User: The target is an antibiotic biosynthesis monooxygenase from Emticicia, possibly just one domain of it: MKIFLLLTGLLCFQQLAFSQNKVLEIVTIEIKEGTNKDFEDAITKAKAVISKAKGFISYEAKHCIEQENKYVFLIYWESVEAHMKGFRESDLYKEYRSFLAPFFKTPPVVQHFN
The starting binder is this antibody Fv: VH: EVKLVESGGGLVAPGGSLKLSCAASGFTVGNKLMSWVRQTPEKRLEWVAYIGTRINVSYYPDTVKGRFTISRDNAKNTLYLQMSSLKSEDTAIYYCIRSNFRKEYWGQGTTLTVSS VL: DVLMTQTPLSLPVSLGDQASISCRSSQTLLDWYGVEFVEWYLQKPGQSPKLLIYRGSKRASGVPDRFSGSGSGTDFTLKISRVEAEDLGVYYCFQGHGNNYTFGGGTKLEIK

Predicted structure:
Amino acid sequence: MKIFLLLTGLLCFQQLAFSQNKVLEIVTIEIKEGTNKDFEDAITKAKAVISKAKGFISYEAKHCIEQENKYVFLIYWESVEAHMKGFRESDLYKEYRSFLAPFFKTPPVVQHFN
Amino acid sequence: EVKLVESGGGLVAPGGSLKLSCAASGFTVGNKLMSWVRQTPEKRLEWVAYIGTRINVSYYPDTVKGRFTISRDNAKNTLYLQMSSLKSEDTAIYYCIRSNFRKEYWGQGTTLTVSS
Amino acid sequence: DVLMTQTPLSLPVSLGDQASISCRSSQTLLDWYGVEFVEWYLQKPGQSPKLLIYRGSKRASGVPDRFSGSGSGTDFTLKISRVEAEDLGVYYCFQGHGNNYTFGGGTKLEIK
Repeated sequence: MKIFLLLTGLLCFQQLAFSQNKVLEIVTIEIKEGTNKDFEDAITKAKAVISKAKGFISYEAKHCIEQENKYVFLIYWESVEAHMKGFRESDLYKEYRSFLAPFFKTPPVVQHFN
Repeated sequence: EVKLVESGGGLVAPGGSLKLSCAASGFTVGNKLMSWVRQTPEKRLEWVAYIGTRINVSYYPDTVKGRFTISRDNAKNTLYLQMSSLKSEDTAIYYCIRSNFRKEYWGQGTTLTVSS
Repeated sequence: DVLMTQTPLSLPVSLGDQASISCRSSQTLLDWYGVEFVEWYLQKPGQSPKLLIYRGSKRASGVPDRFSGSGSGTDFTLKISRVEAEDLGVYYCFQGHGNNYTFGGGTKLEIK
């Protein structure tokens, strides 16, 4: 019955994997020297915008203890499509990026995890 | 139907002040990215102000920073551009814009002339 | 500020010709999500500018498929495969990278 549970259960593992394929987006950021306070204020504004996106789940920003100008964002999405198409193709993204882009010393690295 | 109608342009002496208005219909101004763009007599297009959605964060180029203020009144559904310390270089047609990635909406423009 | 250098300044054509307009930015416009906020506008005489292309290559609503945008990084091109009379006017490129937006100087598309 393992997989009939599985019609629900193996299909449910795959459909739960598909329907529970939450995506963690990790953004690794290095900012321009001396801009930490202004950047942290910008994060607050950016968070308020991205939290309105369809398929957005949660957002954390962490400051690296060892490297003064390094931050990471930990962003959960309901799906890759919500992030890659929904958010990136929205007016919300234009506003979100306008808060953050001026601070980047180098291009951030974006990686996705499930 | 989305519509934007600018008003308040005119002739102003150098150093003067003027407030432009943009009446919007078919959408709520507080929910959209809004901008002012001007077109000089030489036909160059110059962005002069941008305001974010409900957060009301504004951006300006250095050429107008400190002299121009973009704002909006959601109750009147109207976008504003307050201009002060006007210079002859500010002579232009001023367009109100609602930004959207697939379709932008531009007003017809209102003309400011800064002249002695 | 990001400079957008647009060439040529004037482009005389015959109807039915292919037209090509170039825009070069002073820095890369590719952002950290692989998006380029590059736009092309047409301003016909007596009208406001109208959006033709957004994000470098995507046609705005109602824009004919004879218009195409291409390029990446610092070099961007607008092409018109067969020029029609309604295509005459001034074309502008635009960048929305960061929070300080700039336009190209314009290209006048006119009949020979």
Where does it sit?

Advisor: On a mostly helical surface mixing charged and hydrophobic side chains, chiefly from His83 to Pro102. All structures and outcomes here are computed, and none has been measured. H: and L: mark the binder's heavy and light chains, each numbered sequentially, and target residues have no prefix. The starting design is the current lead until something beats it.

User: True or false: with H:Gly52Leu, the binder no longer binds as well as the current lead.

Advisor: True, it is predicted to bind far less well. This CDR-H2 glycine just grazes Glu95, and with leucine no reliable pose emerges. There may be no room for a side chain, or the loop may need glycine's flexibility.

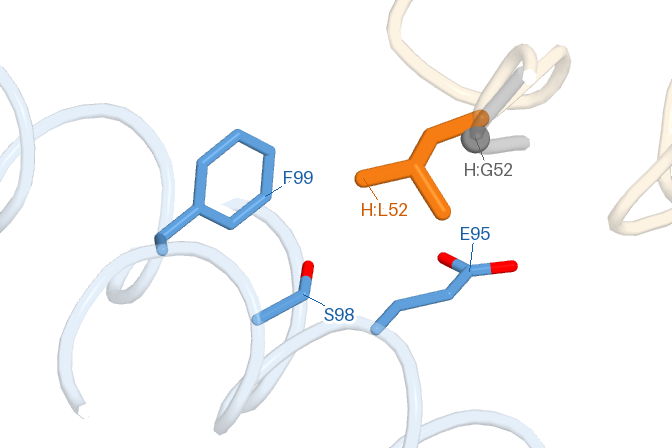
H:Gly52Leu near target Glu95, Ser98 and Phe99, with the old residue gray, the new one orange and the target blue. Throughout, dashed lines are the polar contacts of just the one model drawn; the description keeps to bonds found in a majority of the models.

User: Does H:Phe101Arg undermine what the current lead does well?

Advisor: No, predicted binding keeps pace. In CDR-H3, phenylalanine rests against Glu89 and makes a backbone hydrogen bond to Asp91. Arginine trades these for a salt bridge to Glu89 and a hydrogen bond to its backbone. The charges match, but the exchange seems even, so the swap is dropped.

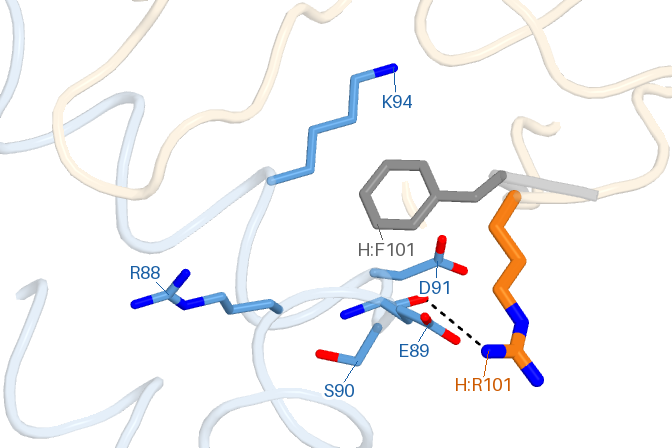
H:Phe101Arg beside target Glu89, Ser90 and Asp91.

User: Does H:Val57Phe + H:Phe101His + L:Gly98Leu retain, exceed or fall short of the current lead's binding?

Advisor: It retains it, by prediction. In CDR-H2, H:Phe57 keeps valine's contact with Phe99 but exchanges Lys45 for Ser98. H:His101 holds the bond to Asp91 and lets go of Glu89, while L:Leu98 in CDR-L3 settles against Ala101, which glycine only skims. With no net gain, none is kept.

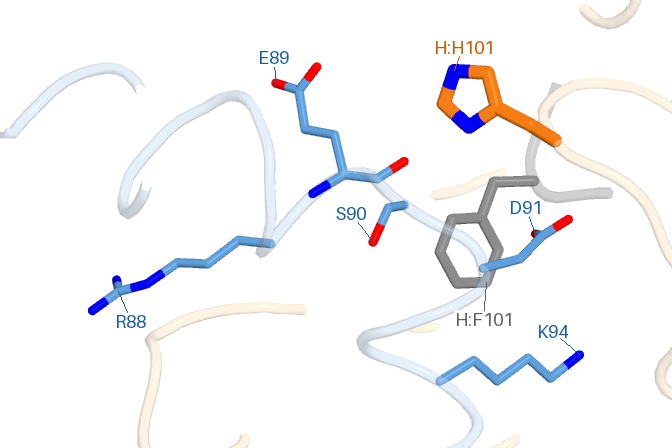
H:Phe101His near target Glu89, Asp91 and Lys94.

User: Tell me whether H:Thr53His + H:Val57Tyr + H:Asn100Ser affects binding.

Advisor: It doesn't appear to in the predictions, so the lead stays. In CDR-H2, H:His53 keeps threonine's packing and backbone bond with Glu95 but loses the side-chain hydrogen bond. H:Tyr57 leaves Lys45 for Glu95, perhaps compensating, and still touches Phe99. H:Ser100 in CDR-H3 only brushes Asp91, as asparagine does.

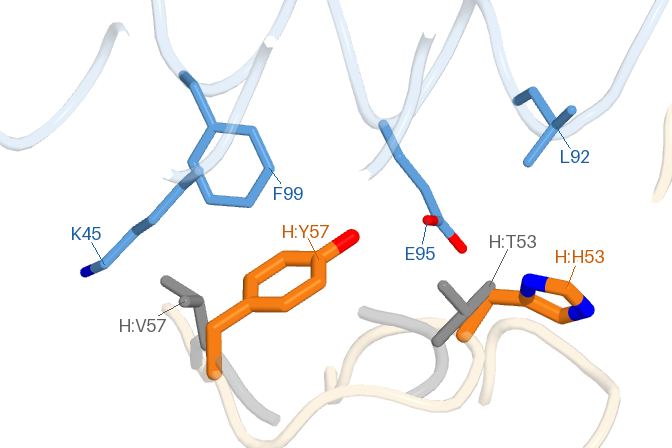
H:Thr53His and H:Val57Tyr with target Lys45, Glu95 and Phe99.

User: Thinking about H:Asn100His + H:Phe101Tyr + L:Trp32Val. Worth it?

Advisor: Probably not; binding is predicted to fall. H:His100 stays marginal, and H:Tyr101 adds a hydrogen bond to Glu89. In CDR-L1, tryptophan spans Arg97, Ala101, Phe104, Pro108 and Val110, whereas valine reaches only Pro108 and Val110. Uncovering that largely hydrophobic patch is a plausible cause, though the swap isn't tested alone.

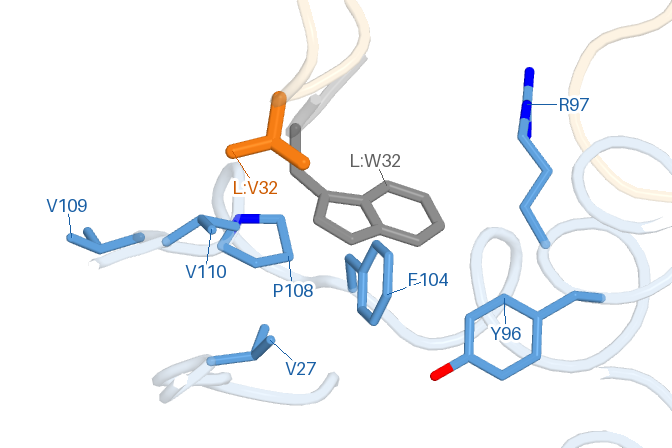
L:Trp32Val with target Arg97, Phe104, Pro108 and Val110.

User: Describe the predicted binding consequence of H:Ile55Gln.

Advisor: None. Isoleucine in CDR-H2 lies against Lys45 and Phe99, while the polar glutamine scarcely reaches Lys45. That packing therefore seems dispensable, but losing it gains nothing, and isoleucine stays.

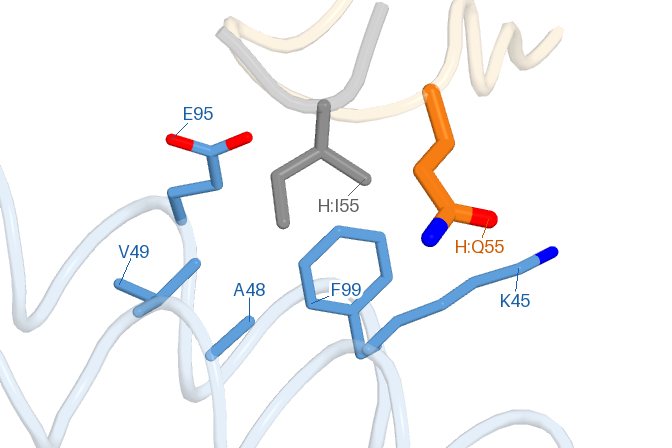
H:Ile55Gln near target Lys45, Ala48 and Phe99.

User: True or false: H:Tyr50Leu leaves the binder weaker than the current lead.

Advisor: True, according to the predictions. This CDR-H2 tyrosine only brushes Glu95 and Ser98, and leucine makes no lasting contact, although H:Tyr59 gains a hydrogen bond to the Ser98 backbone. The contacts explain little here. An aromatic ring may help support the neighboring loops.

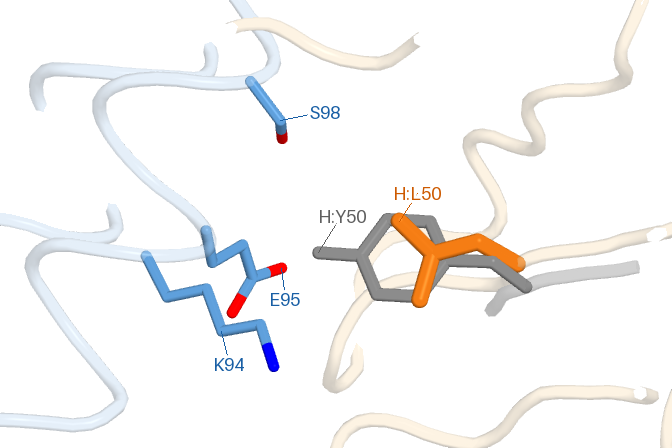
H:Tyr50Leu near target Lys94, Glu95 and Ser98.

User: Does H:Phe101Lys + L:Trp32Tyr + L:Phe37Gln undermine the current lead?

Advisor: No, it is modelled to keep pace, and the lead stands. H:Lys101 hardly engages Glu89 or Asp91. L:Tyr32 gives up Arg97 and Ala101 but keeps Phe104, Pro108 and Val110, adding Val27 and a hydrogen bond to Tyr96. In CDR-L1, L:Gln37 loses phenylalanine's packing on Tyr93 and Lys94 but hydrogen-bonds to Arg97, whose salt bridge with L:Asp31 disappears. Gains and losses may cancel.

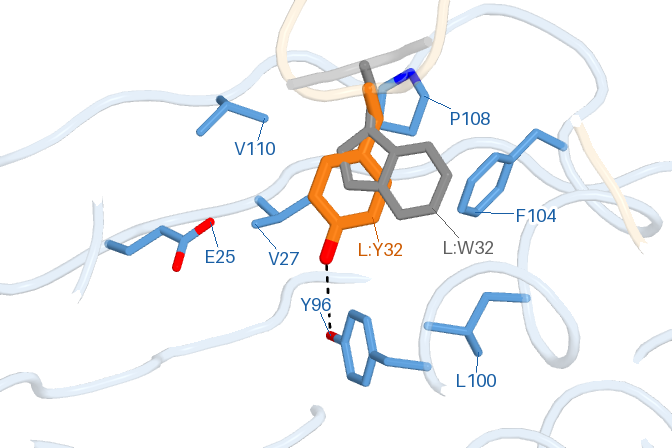
L:Trp32Tyr among target Val27, Tyr96, Phe104, Pro108 and Val110.

User: Does H:Tyr50Trp + H:Asn100Arg + H:Phe101Tyr retain, exceed or fall short of the current lead's binding?

Advisor: It is expected to retain it, so nothing carries forward. The larger H:Trp50 presses on Glu95 and Ser98, which tyrosine only grazes. H:Arg100 remains at the fringe of Asp91 despite its opposite charge, and H:Tyr101 repeats phenylalanine's contacts. Extra contact need not improve a prediction.

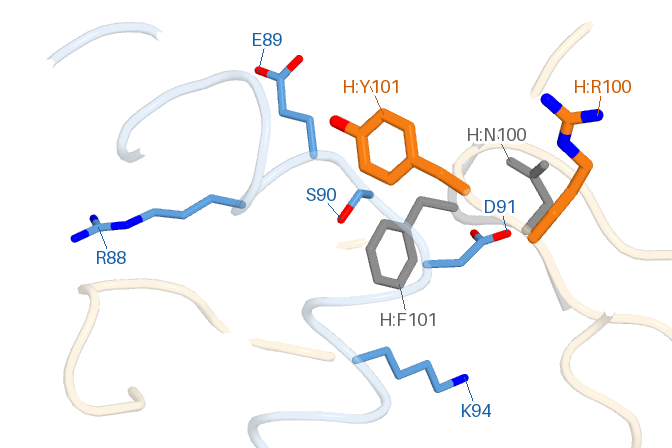
H:Phe101Tyr and H:Asn100Arg near target Glu89, Ser90 and Asp91.

User: Tell me whether H:Leu33Tyr affects binding.

Advisor: It seems to: predicted binding weakens. Leucine in CDR-H1 fits against Asp91, Lys94 and Glu95, while tyrosine keeps only Lys94. The long, rigid ring probably fits this stretch of helix less well, and a new contact between L:Asn99 and Pro102 doesn't make up for it.

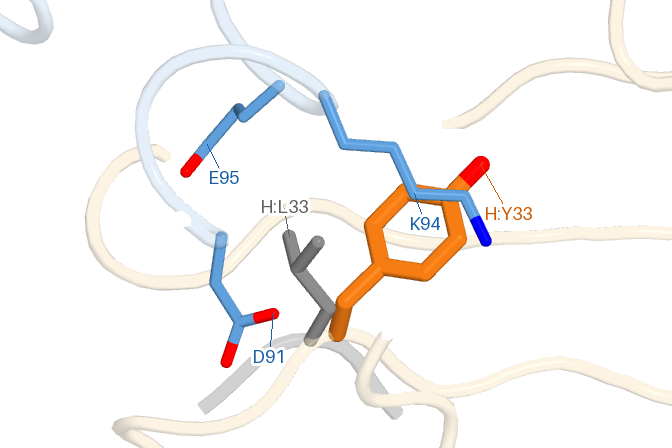
H:Leu33Tyr beside target Asp91, Lys94 and Glu95.

User: Thinking about L:Phe37Trp. Worth it?

Advisor: Probably, yes. A gain in binding is predicted, and this mutant becomes the current lead. Both rings lie against Tyr93, Lys94 and Arg97, but the broader indole may cover them better, and aromatic faces suit lysine and arginine. Nearby, L:Trp32 reaches Leu100 and L:His97 gains a backbone hydrogen bond to Arg97, while L:Val35 leaves Tyr93.

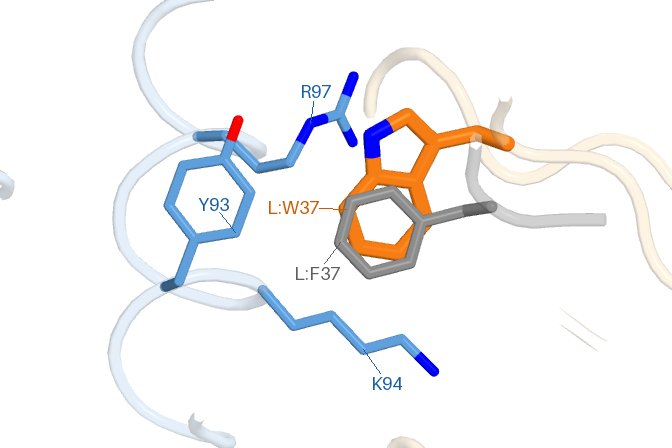
L:Phe37Trp against target Tyr93, Lys94 and Arg97.

User: What is the predicted binding consequence of H:Tyr59Asp?

Advisor: Decline, and a large one. This CDR-H2 tyrosine packs against Phe99, whereas the short, charged aspartate finds no stable partner. H:Leu33 also loses Lys94 and Glu95, and H:Val57 loses Lys45, suggesting that the ring helps seat the heavy chain.

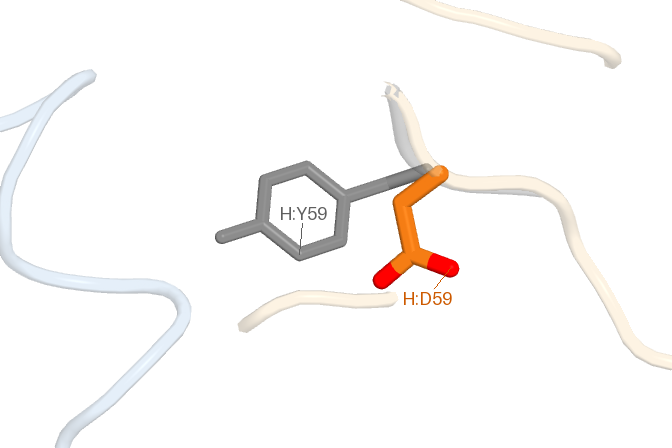
H:Tyr59Asp, with the old binder laid onto the new pose and no target residue close enough to draw.

User: True or false: with H:Phe101Tyr + L:His97Trp + L:Gly98His, the binder no longer matches the current lead.

Advisor: True, it is computed to bind less well. H:Tyr101 loses the lead's packing on Glu89 and Ser90 and its bond to Asp91. In CDR-L3, L:Trp97 keeps the backbone bond to Arg97 and adds packing there, but L:His98 has no consistent contact. L:Trp32 also slips off Leu100. No single swap can be blamed.

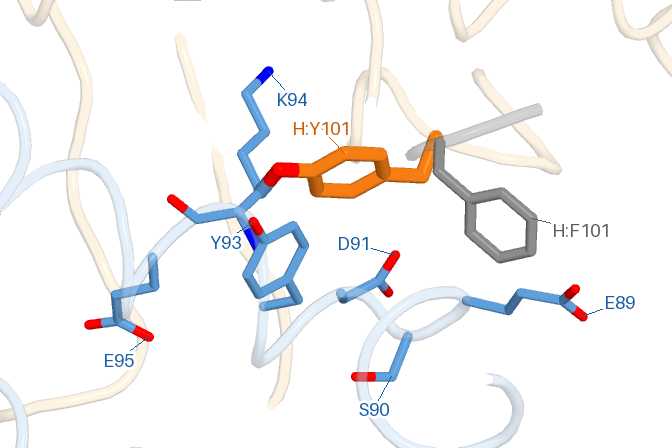
H:Phe101Tyr near target Glu89, Ser90 and Asp91.

User: Does H:Arg54Tyr + L:Tyr33Leu + L:His97Phe undermine the current lead?

Advisor: No, it builds on it, with better predicted binding, and takes over as the current lead. In CDR-H2, H:Tyr54 packs against Lys52, replacing an arginine that may be repelled by it. In CDR-L1, L:Leu33 gives up tyrosine's packing and hydrogen bond with Glu25 but picks up hydrophobic Met84, keeping His83, Arg88, Tyr93 and Val110. L:Phe97 preserves the backbone bond to Arg97 and adds Ala101. L:Arg55 also gains a hydrogen bond to the Ser90 backbone. The credit belongs to the set.

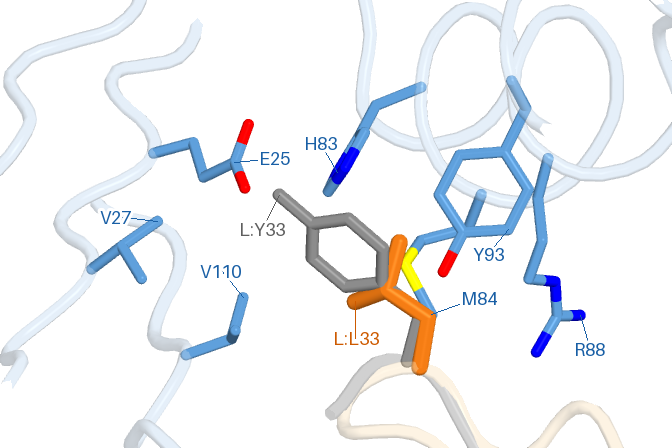
L:Tyr33Leu among target Glu25, His83, Met84, Arg88 and Tyr93.

User: Does H:Asn100Thr + H:Phe101Trp + L:Leu33Tyr retain, exceed or fall short of the current lead's binding?

Advisor: It is predicted to fall short. H:Thr100 stays peripheral, while H:Trp101 adds packing on Glu89 and Ser90 and a hydrogen bond to the Glu89 backbone. The restored L:Tyr33 regains Glu25 but loses Met84, and L:Arg55 loses its bond to Ser90. This fits a preference for leucine at L:33 without isolating it.

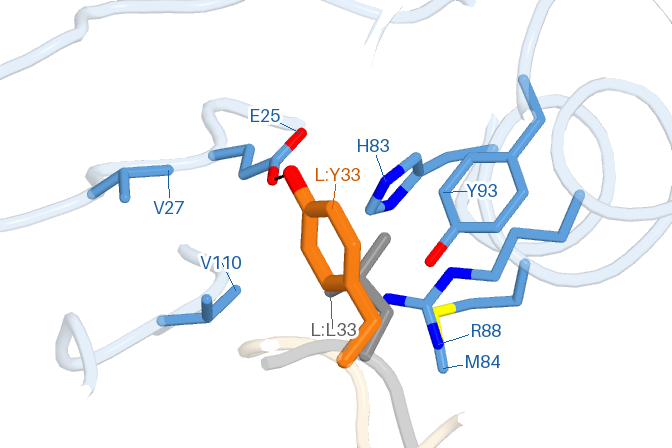
L:Leu33Tyr among target Glu25, His83, Met84, Arg88 and Tyr93.

User: Tell me whether L:Phe97Ile affects binding.

Advisor: It seems to: modelled binding weakens. Isoleucine keeps the backbone bond to Arg97 but misses Ala101, and L:Asp31 stops packing against Arg97. Phenylalanine's reach and flat shape probably matter more than hydrophobicity alone.

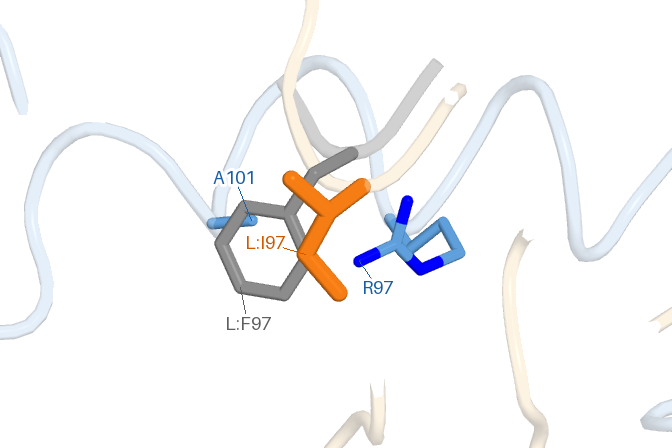
L:Phe97Ile beside target Arg97 and Ala101.

User: Which design comes out best overall?

Advisor: The one carrying H:Arg54Tyr + L:Tyr33Leu + L:Phe37Trp + L:His97Phe. It is predicted to bind far better than the start, with a confidently modelled interface. Its sequence is: VH: EVKLVESGGGLVAPGGSLKLSCAASGFTVGNKLMSWVRQTPEKRLEWVAYIGTYINVSYYPDTVKGRFTISRDNAKNTLYLQMSSLKSEDTAIYYCIRSNFRKEYWGQGTTLTVSS VL: DVLMTQTPLSLPVSLGDQASISCRSSQTLLDWLGVEWVEWYLQKPGQSPKLLIYRGSKRASGVPDRFSGSGSGTDFTLKISRVEAEDLGVYYCFQGFGNNYTFGGGTKLEIK

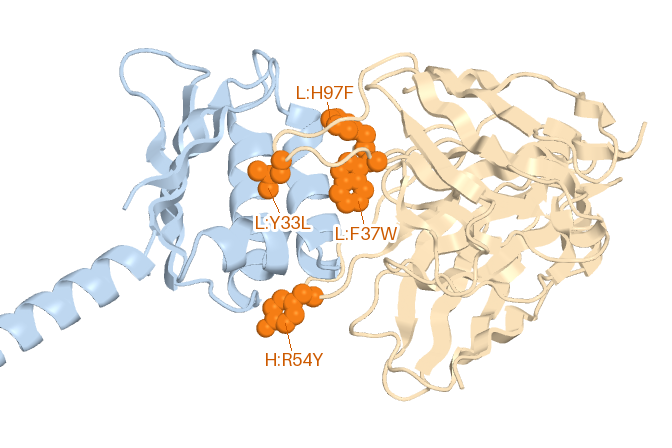
The final complex, with the target pale blue, the binder pale orange and side chains that differ from the start as orange spheres.

User: So what does this target want from a binder?

Advisor: The predictions favor aromatic cover around Tyr93, Lys94, Arg97 and the neighboring hydrophobic patch: tryptophan at L:37, phenylalanine at L:97 and a large ring at L:32, with L:Asp31 pairing with Arg97. Leucine at L:33 beside Met84 and tyrosine at H:54 against Lys52 also look useful, though the evidence comes from combined swaps.

On the heavy chain, they favor tyrosine at H:59 on Phe99, glycine at H:52, leucine at H:33 and an aromatic at H:50. H:55, H:57, H:100 and H:101 tolerate some variety, with no predicted gain. The main things to avoid are bulk at H:52 and aspartate at H:59, followed by tyrosine at H:33 and aliphatic replacements for the rings at H:50, L:97 and probably L:32.